The target was a DUF305 domain-containing protein from Nibrella.

Target sequence: MSMTINIKRLYAIGLVGLSLAGFSVSASLAQLKPTPKVSGKTMATAKTGVVADQLMESVTHMMDKLNTMRFSGDPDFDYVFMVRTHHLAEIDLSQEVVNTVKSDSLQQLATALINRKQKEVNQLEDALKQIRPSRANQAFVQAQNQQLAAMKLNFQNGMLEKKLTGRVDEDYATIMLEHQRDAIDMTQNYLKYGKNQNLLALARQLLANAQADTRQFKTLVKQEKIGN

Starting minibinder: MRRKRSREEIEEAAEEVLEELREEAEEFRKEVGDPSDKEYRRFLRMMLLTQVVRFSDFTKEEKKAFVREVLAELGDEELYEELVKDVDNLR

Predicted starting complex, target first:
Amino acid sequence: MSMTINIKRLYAIGLVGLSLAGFSVSASLAQLKPTPKVSGKTMATAKTGVVADQLMESVTHMMDKLNTMRFSGDPDFDYVFMVRTHHLAEIDLSQEVVNTVKSDSLQQLATALINRKQKEVNQLEDALKQIRPSRANQAFVQAQNQQLAAMKLNFQNGMLEKKLTGRVDEDYATIMLEHQRDAIDMTQNYLKYGKNQNLLALARQLLANAQADTRQFKTLVKQEKIGN
Amino acid sequence: MRRKRSREEIEEAAEEVLEELREEAEEFRKEVGDPSDKEYRRFLRMMLLTQVVRFSDFTKEEKKAFVREVLAELGDEELYEELVKDVDNLR
């Protein structure tokens, strides 16, 4: 039957046949790095590497998504997608460790964070409905690129991984504290450029929550001597 | 748990979104004043990603079928290819 929606098509002549450049793939000569064999502690060293690798997967996956994401340059829109991706990585990490952390208090915190951060993702998605597209803001784009570059340096260039010990409670707290620093920085940058009043109010709430999460992790690490 | 949506359910969602897009496009034209083709395509991408996130219980395949149905009316294959990549990148 005939369509009731009368949307006229625009013939836009932005014909850009862009294919991704082929890159040289090949360095498949995986030479396994010699793992140092230490004395009678080889088994503990192996356990340390496996735990750290597992916990780094959520961060690596997050950075892959952020690096491939095509941001629009609209501060309101881009903040939602950046923080949503970041929150989902925190949820994934927390779900991975909730049954393996040894501290009961840390398990309770991880469970609470899963629930609260899922609610915050829902709030971000709801706020998206109220965003009206606007022109790209180049000052925001520059600030966001600087933020993403700092995250890449920390999460992908080995700086975070060097801090990990292979003890799940320590490594979870270390990674989550880095996540809270990033969330604070992202949100403070957004607050300088955001336009949508509902999203600005949500962002102020998310900032306060990230600051409180930072205090909770620091307090637990200190009180329970995690990493002592 | 996850139930498979029928073709008709996806088409109905697409029709609803096309009606919303018409209203939002009118508001966008009022605000921008004769948007360029590049600006209009950026607007469409932003609006469709918003809808993709809104349908959080759709599978990725259902989201792609939804996007295809909406963009079939607009005839923009390049935008469809971009949005498929966006859907694959989302959770």

Every structure and binding outcome described here was computed, and none was measured.

## Design 1

The first design carried p.Leu74Asn/p.Leu90Trp. Binder Leu74, in helix 3, had no steady target contact, while Leu90, near the C-terminus, packed against target Phe81. Once these mutations were introduced, the predicted interaction weakened, and the starting design remained the incumbent. Asn74 made no steady contact, Trp90 only grazed target Lys65 and Phe81, and the binder shifted. Tryptophan may have been too bulky to sit as leucine had.

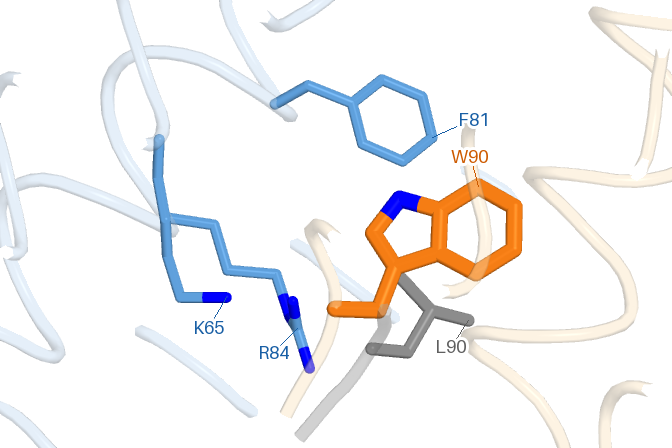
p.Leu90Trp beside target Lys65, Phe81 and Arg84, with the old side chain gray, the new one orange and target residues blue. Each close-up shows one of several predicted models, with close polar atoms joined by dashes; the discussion ignores those that don't recur across predictions.

## Design 2

In p.Glu31Tyr/p.Arg42Leu, binder Glu31 had only brushed target Pro133, whereas Arg42, in helix 2, had hydrogen-bonded to the backbone of target Ser72 and Ser134. The predicted interaction suffered badly. No reliable binding arrangement emerged. Leucine's side chain cannot donate hydrogen bonds, a plausible cause, though Tyr31 may have contributed.

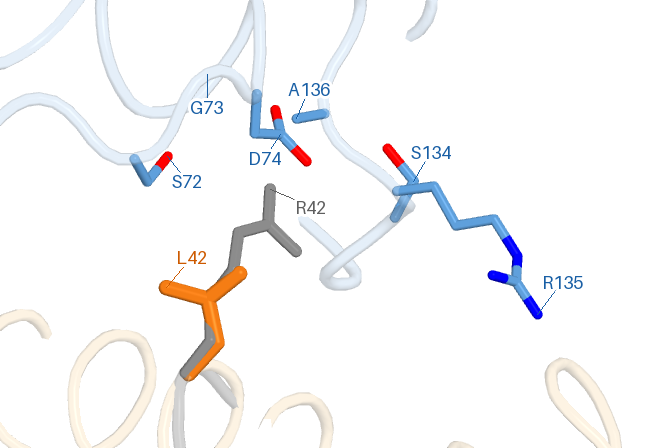
p.Arg42Leu overlaid on the earlier pose, near target Ser72, Ser134, Arg135 and Ala136.

## Design 3

The pair p.Glu39Tyr/p.Leu90Phe replaced the binder's salt bridge partner for target Arg135 and the leucine resting on target Phe81. This variant was predicted to bind much less strongly. It could not be placed with confidence, so either the lost charge or the added aromatic bulk might have been responsible.

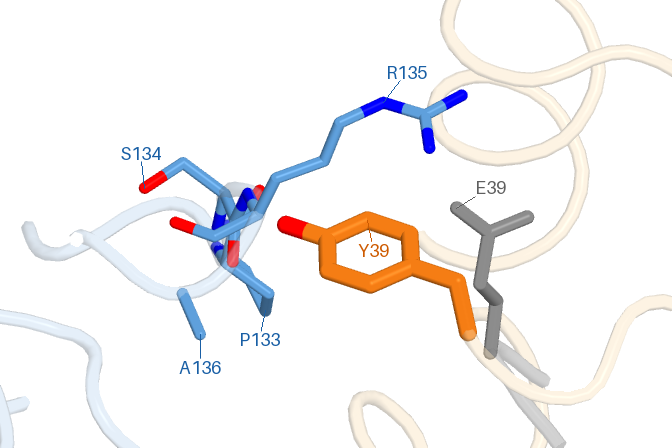
p.Glu39Tyr overlaid on the earlier pose, near target Pro133 to Ala136.

## Design 4

The single mutation p.Asn89Leu altered helix 4, where the binder's asparagine had hydrogen-bonded to target Lys65 and Thr68. It seemed to help predicted binding, and the variant became the incumbent. Leu89 packed against target Lys65, Thr68 and Met69 in a shifted pose. Covering methionine and the nonpolar parts of its neighbors was apparently worth more than the hydrogen bonds.

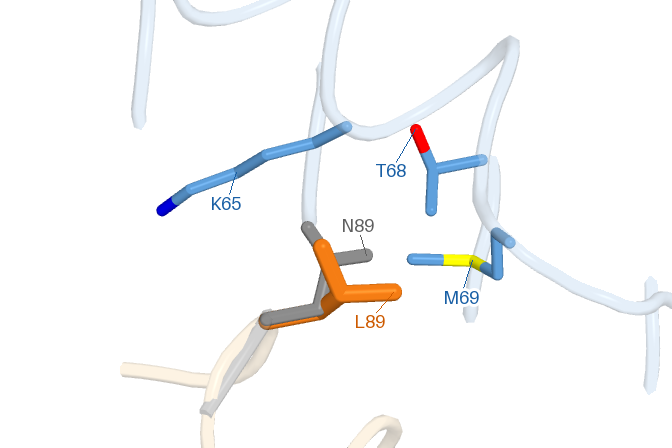
p.Asn89Leu with target Lys65, Thr68 and Met69.

## Design 5

With p.Glu16Tyr/p.Glu39Ala, the binder exchanged a helix 1 glutamate lacking steady contacts and the glutamate paired with target Arg135. There was reason to expect much weaker binding. Tyr16 merely skimmed the target's N-terminal region, Ala39 held no contact, and binder Arg42 slipped off target Ala136. Both substitutions at position 39 had removed the salt bridge, suggesting that it mattered, but neither was tested alone.

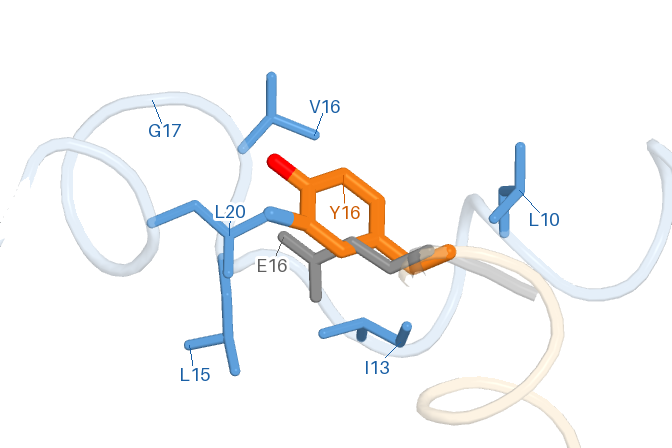
p.Glu16Tyr near target Leu10, Ile13, Leu15 and Gly17.

## Design 6

The mutation p.Leu89Tyr replaced the binder leucine lying against target Lys65, Thr68 and Met69. Relative to the incumbent, it weakened the modelled association, so leucine stayed. Tyr89 packed against Thr68 and formed a backbone hydrogen bond to Lys65, but lost Met69. Like asparagine, it missed the methionine, which suggested that the site rewarded a well-fitting aliphatic group over sheer size.

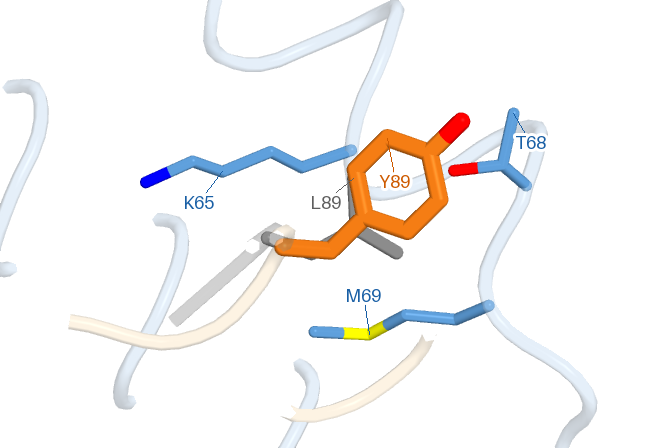
p.Leu89Tyr with target Lys65, Thr68 and Met69.

## Design 7

In p.Phe28Tyr/p.Arg54Leu, binder Phe28 of helix 1 had rested on target Pro133, and Arg54 of helix 2 had lacked a steady partner. With both mutations in place, the predicted interaction strengthened, making this the incumbent. Tyr28 kept the proline contact, and Leu54 packed against target Glu125 and Lys129. Leucine plausibly covered their hydrocarbon stems while removing a positive charge near the lysine, although the two mutations' shares were not separated.

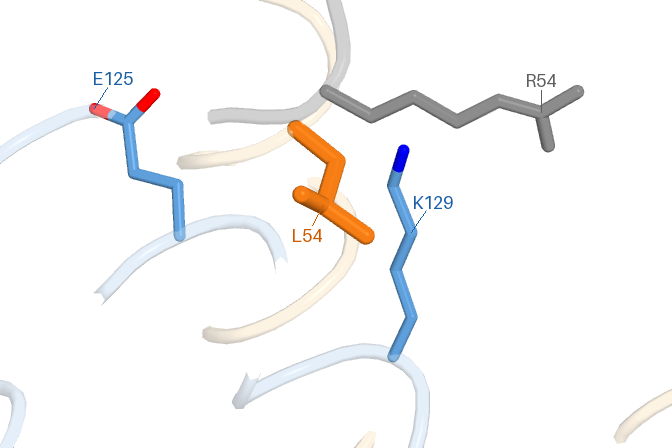
p.Arg54Leu with target Glu125 and Lys129.

## Design 8

Before p.Glu31Ala/p.Phe43Tyr, binder Glu31 lay against target Ser134 and formed a salt bridge with Lys195, while Phe43, in helix 2, packed against target Pro133. The modelled interaction suffered severely. Ala31 lost both contacts, and the binder adopted a different pose, though Tyr43 still met the proline. The missing charge or a poorly accommodated hydroxyl could have been the cause.

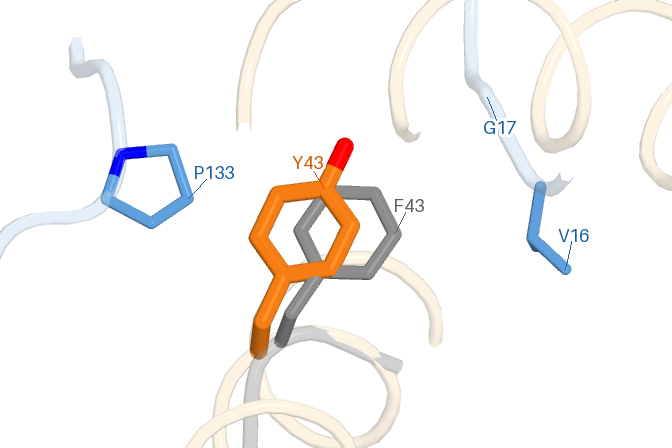
p.Phe43Tyr near target Val16, Gly17 and Pro133.

## Design 9

The pair p.Ala25Leu/p.Ser56Lys enlarged two binder residues without steady target contacts, one in helix 1 and one in the loop after helix 2. The variant probably bound more strongly, according to the prediction, and became the incumbent. Leu25 packed against target Ile7, while Lys56 hydrogen-bonded to target Asn122 and formed a salt bridge with Glu125. Each longer side chain reached a chemically complementary partner, so either or both may have helped.

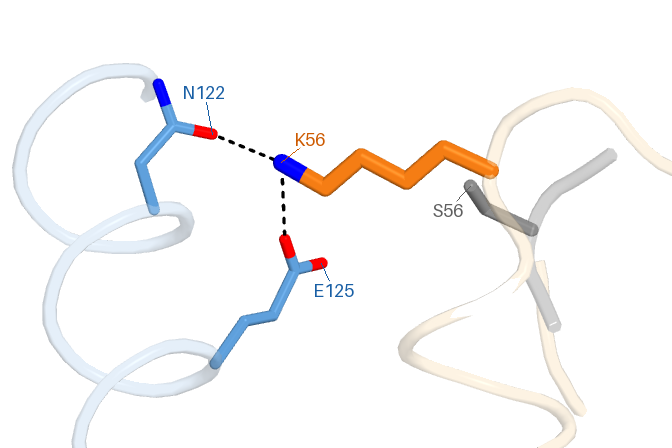
p.Ser56Lys with target Asn122 and Glu125.

## Design 10

The mutations p.Arg2Lys/p.Asp34Pro fell in binder loops, at residues with no steady hold on the target. They seemed to hurt predicted binding greatly. Neither new residue made a steady contact, yet the pose changed altogether. Contacts did not explain this; proline may have distorted the turn between helices 1 and 2.

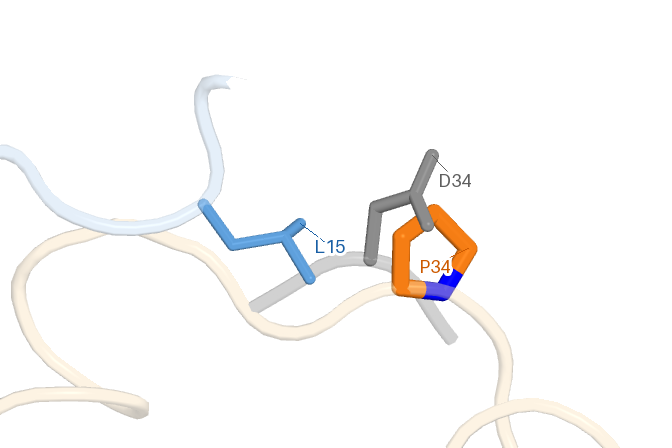
p.Asp34Pro near target Leu15.

## Design 11

In p.Met46Ile/p.Phe55Arg, binder Met46 of helix 2 had packed against target Ser72, Asp74, Phe77 and Pro133, while loop residue Phe55 had no steady contact. Binding was expected to be neither appreciably stronger nor weaker, and the incumbent stood. Ile46 retained those partners except Asp74, and Arg55 found none. Some helix 4 and C-terminal contacts lapsed, but isoleucine apparently preserved the essential hydrophobic packing.

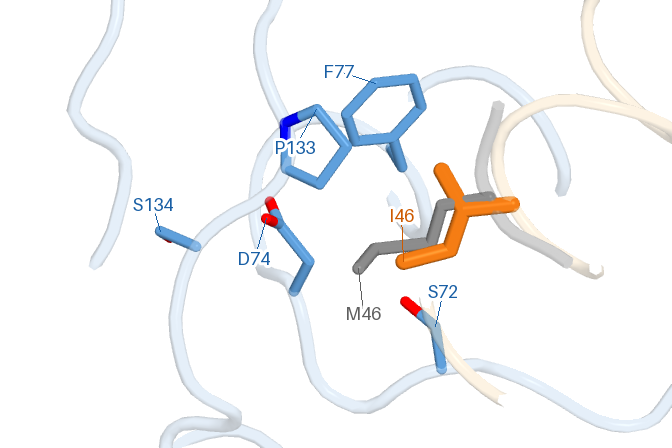
p.Met46Ile with target Ser72, Asp74, Phe77 and Pro133.

## Design 12

On its own, p.Phe43Val shrank the binder side chain lying against target Pro133. Compared with the incumbent, it weakened the predicted association. Val43 still touched the proline, but binder Glu27 and Arg42 lost their packing against target Arg132 and Arg135, respectively. The larger ring had probably helped seat the binder along this target loop.

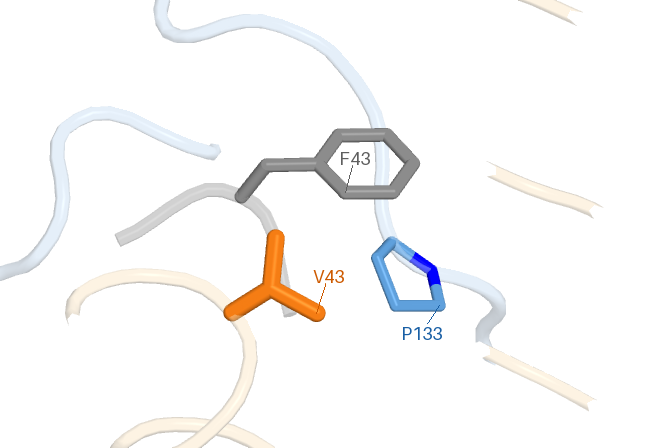
p.Phe43Val with target Pro133.

## Design 13

The pair p.Glu26Tyr/p.Tyr28Arg changed helix 1, where binder Glu26 had hydrogen-bonded to target Tyr11 and Tyr28 had covered target Pro133 and Ser134. Once they were introduced, the computed interaction weakened sharply. Tyr26 packed against target Leu15 instead, and Arg28 touched Pro133 and hydrogen-bonded to its backbone. New contacts arose elsewhere, but binder Met47 left Pro133 and Lys56 lost target Asn122. Arginine may have been a poor substitute for a ring beside this positively charged loop.

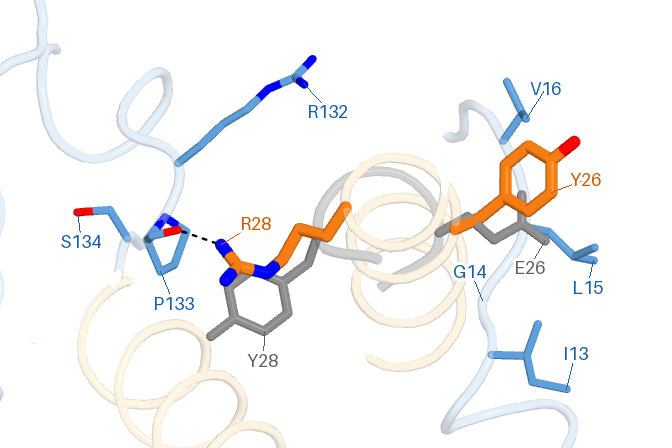
p.Glu26Tyr/p.Tyr28Arg near target Leu15, Arg132, Pro133 and Ser134.

## Design 14

Before p.Arg45Ser/p.Met47His, binder Arg45 had packed against target Arg70 despite their like charges, and Met47 against target Pro133. The predicted interaction suffered heavily. Neither new helix 2 residue kept a steady contact, and binder Glu24 and Glu27 lost interactions with target Arg132. Any relief of repulsion was apparently outweighed by lost packing.

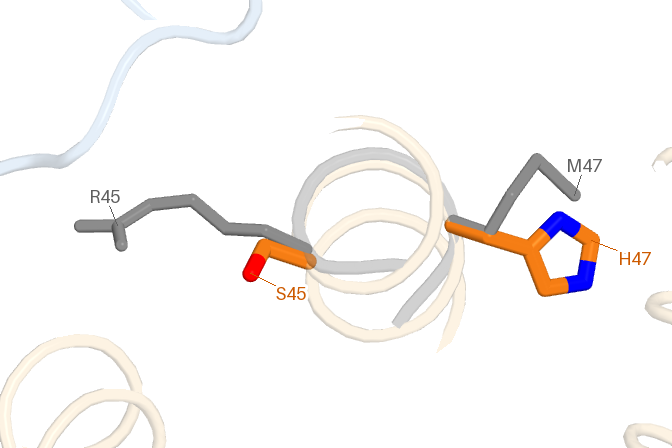
p.Arg45Ser/p.Met47His, with no target residue close enough to be drawn.

## Design 15

With p.Glu27Lys/p.Leu74Phe, the binder exchanged a glutamate salt-bridged to target Arg132 and a leucine that by now packed against target Leu10. The variant was predicted to bind less strongly. Lys27 placed a positive charge beside Arg132, Phe74 only grazed target Ser2 and Asn6, and binder Tyr28 lost target Pro133 and Ser134. Charge repulsion was a likely contributor, though not isolated.

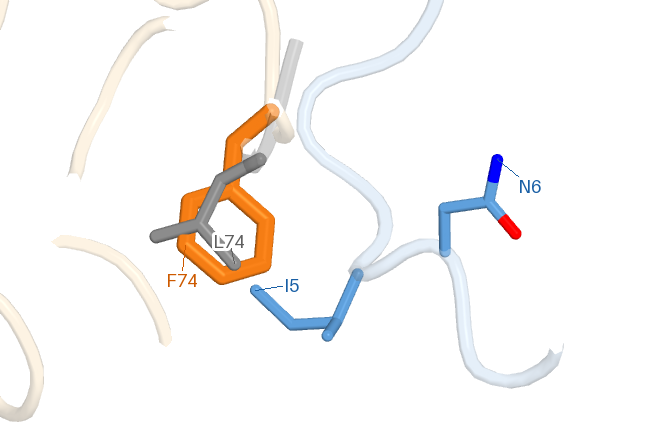
p.Leu74Phe near target Ile5 and Asn6.

## Design 16

In p.Glu31Asp/p.Phe43Trp, binder Glu31 had rested against target Ser134, and Phe43 against target Pro133. The pair seemed to matter little for predicted binding, and the incumbent was kept. Asp31 made no steady contact, while Trp43 stayed on the proline. Unlike design 8, this variant retained the negative charge and added no hydroxyl, either of which might explain the milder result.

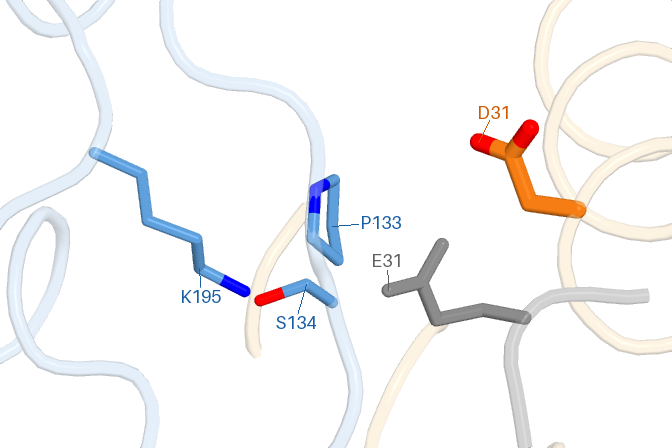
p.Glu31Asp near target Pro133, Ser134 and Lys195.

## What the predictions favored

The best binder was design 9, carrying p.Ala25Leu/p.Phe28Tyr/p.Arg54Leu/p.Ser56Lys/p.Asn89Leu. It was predicted to bind far better than the starting design, with a confidently modelled interface.

Final sequence: MRRKRSREEIEEAAEEVLEELREELEEYRKEVGDPSDKEYRRFLRMMLLTQVVLFKDFTKEEKKAFVREVLAELGDEELYEELVKDVDLLR

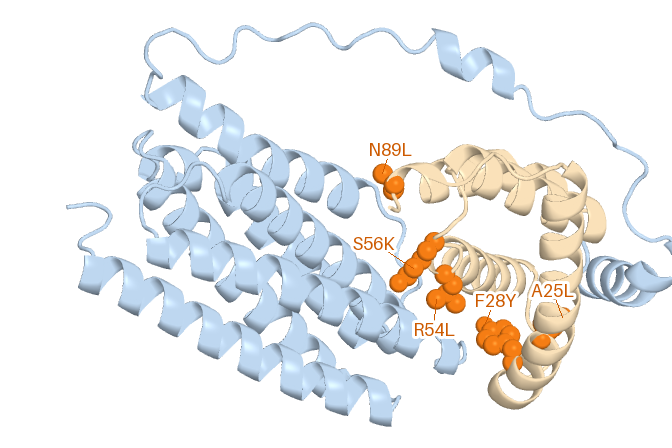
The final complex, with the target pale blue, the binder pale orange and side chains differing from the start as orange spheres.

The predictions favored a binder that enclosed target Pro133 with nonpolar groups: aromatic rings at 28 and 43, methionine or isoleucine at 46, and methionine at 47. Around that loop, they favored keeping binder Glu27 opposite target Arg132, Arg42 on the target backbone, and probably acidic residues at 31 and 39, although Glu39 made no steady contact in the final model.

Farther out, the preferred binder had Leu89 against target Met69, Leu25 against Ile7, Leu54 against Glu125 and Lys129, and Lys56 paired with Glu125. Of these gains, only Leu89 was tested alone.

The clearest things to avoid were valine at binder position 43 and tyrosine at 89. With less certainty, because the mutations came in pairs, the predictions also disfavored positive charge at 27 or 28, proline at 34, small or polar replacements at 45 and 47, and aromatic bulk at 90.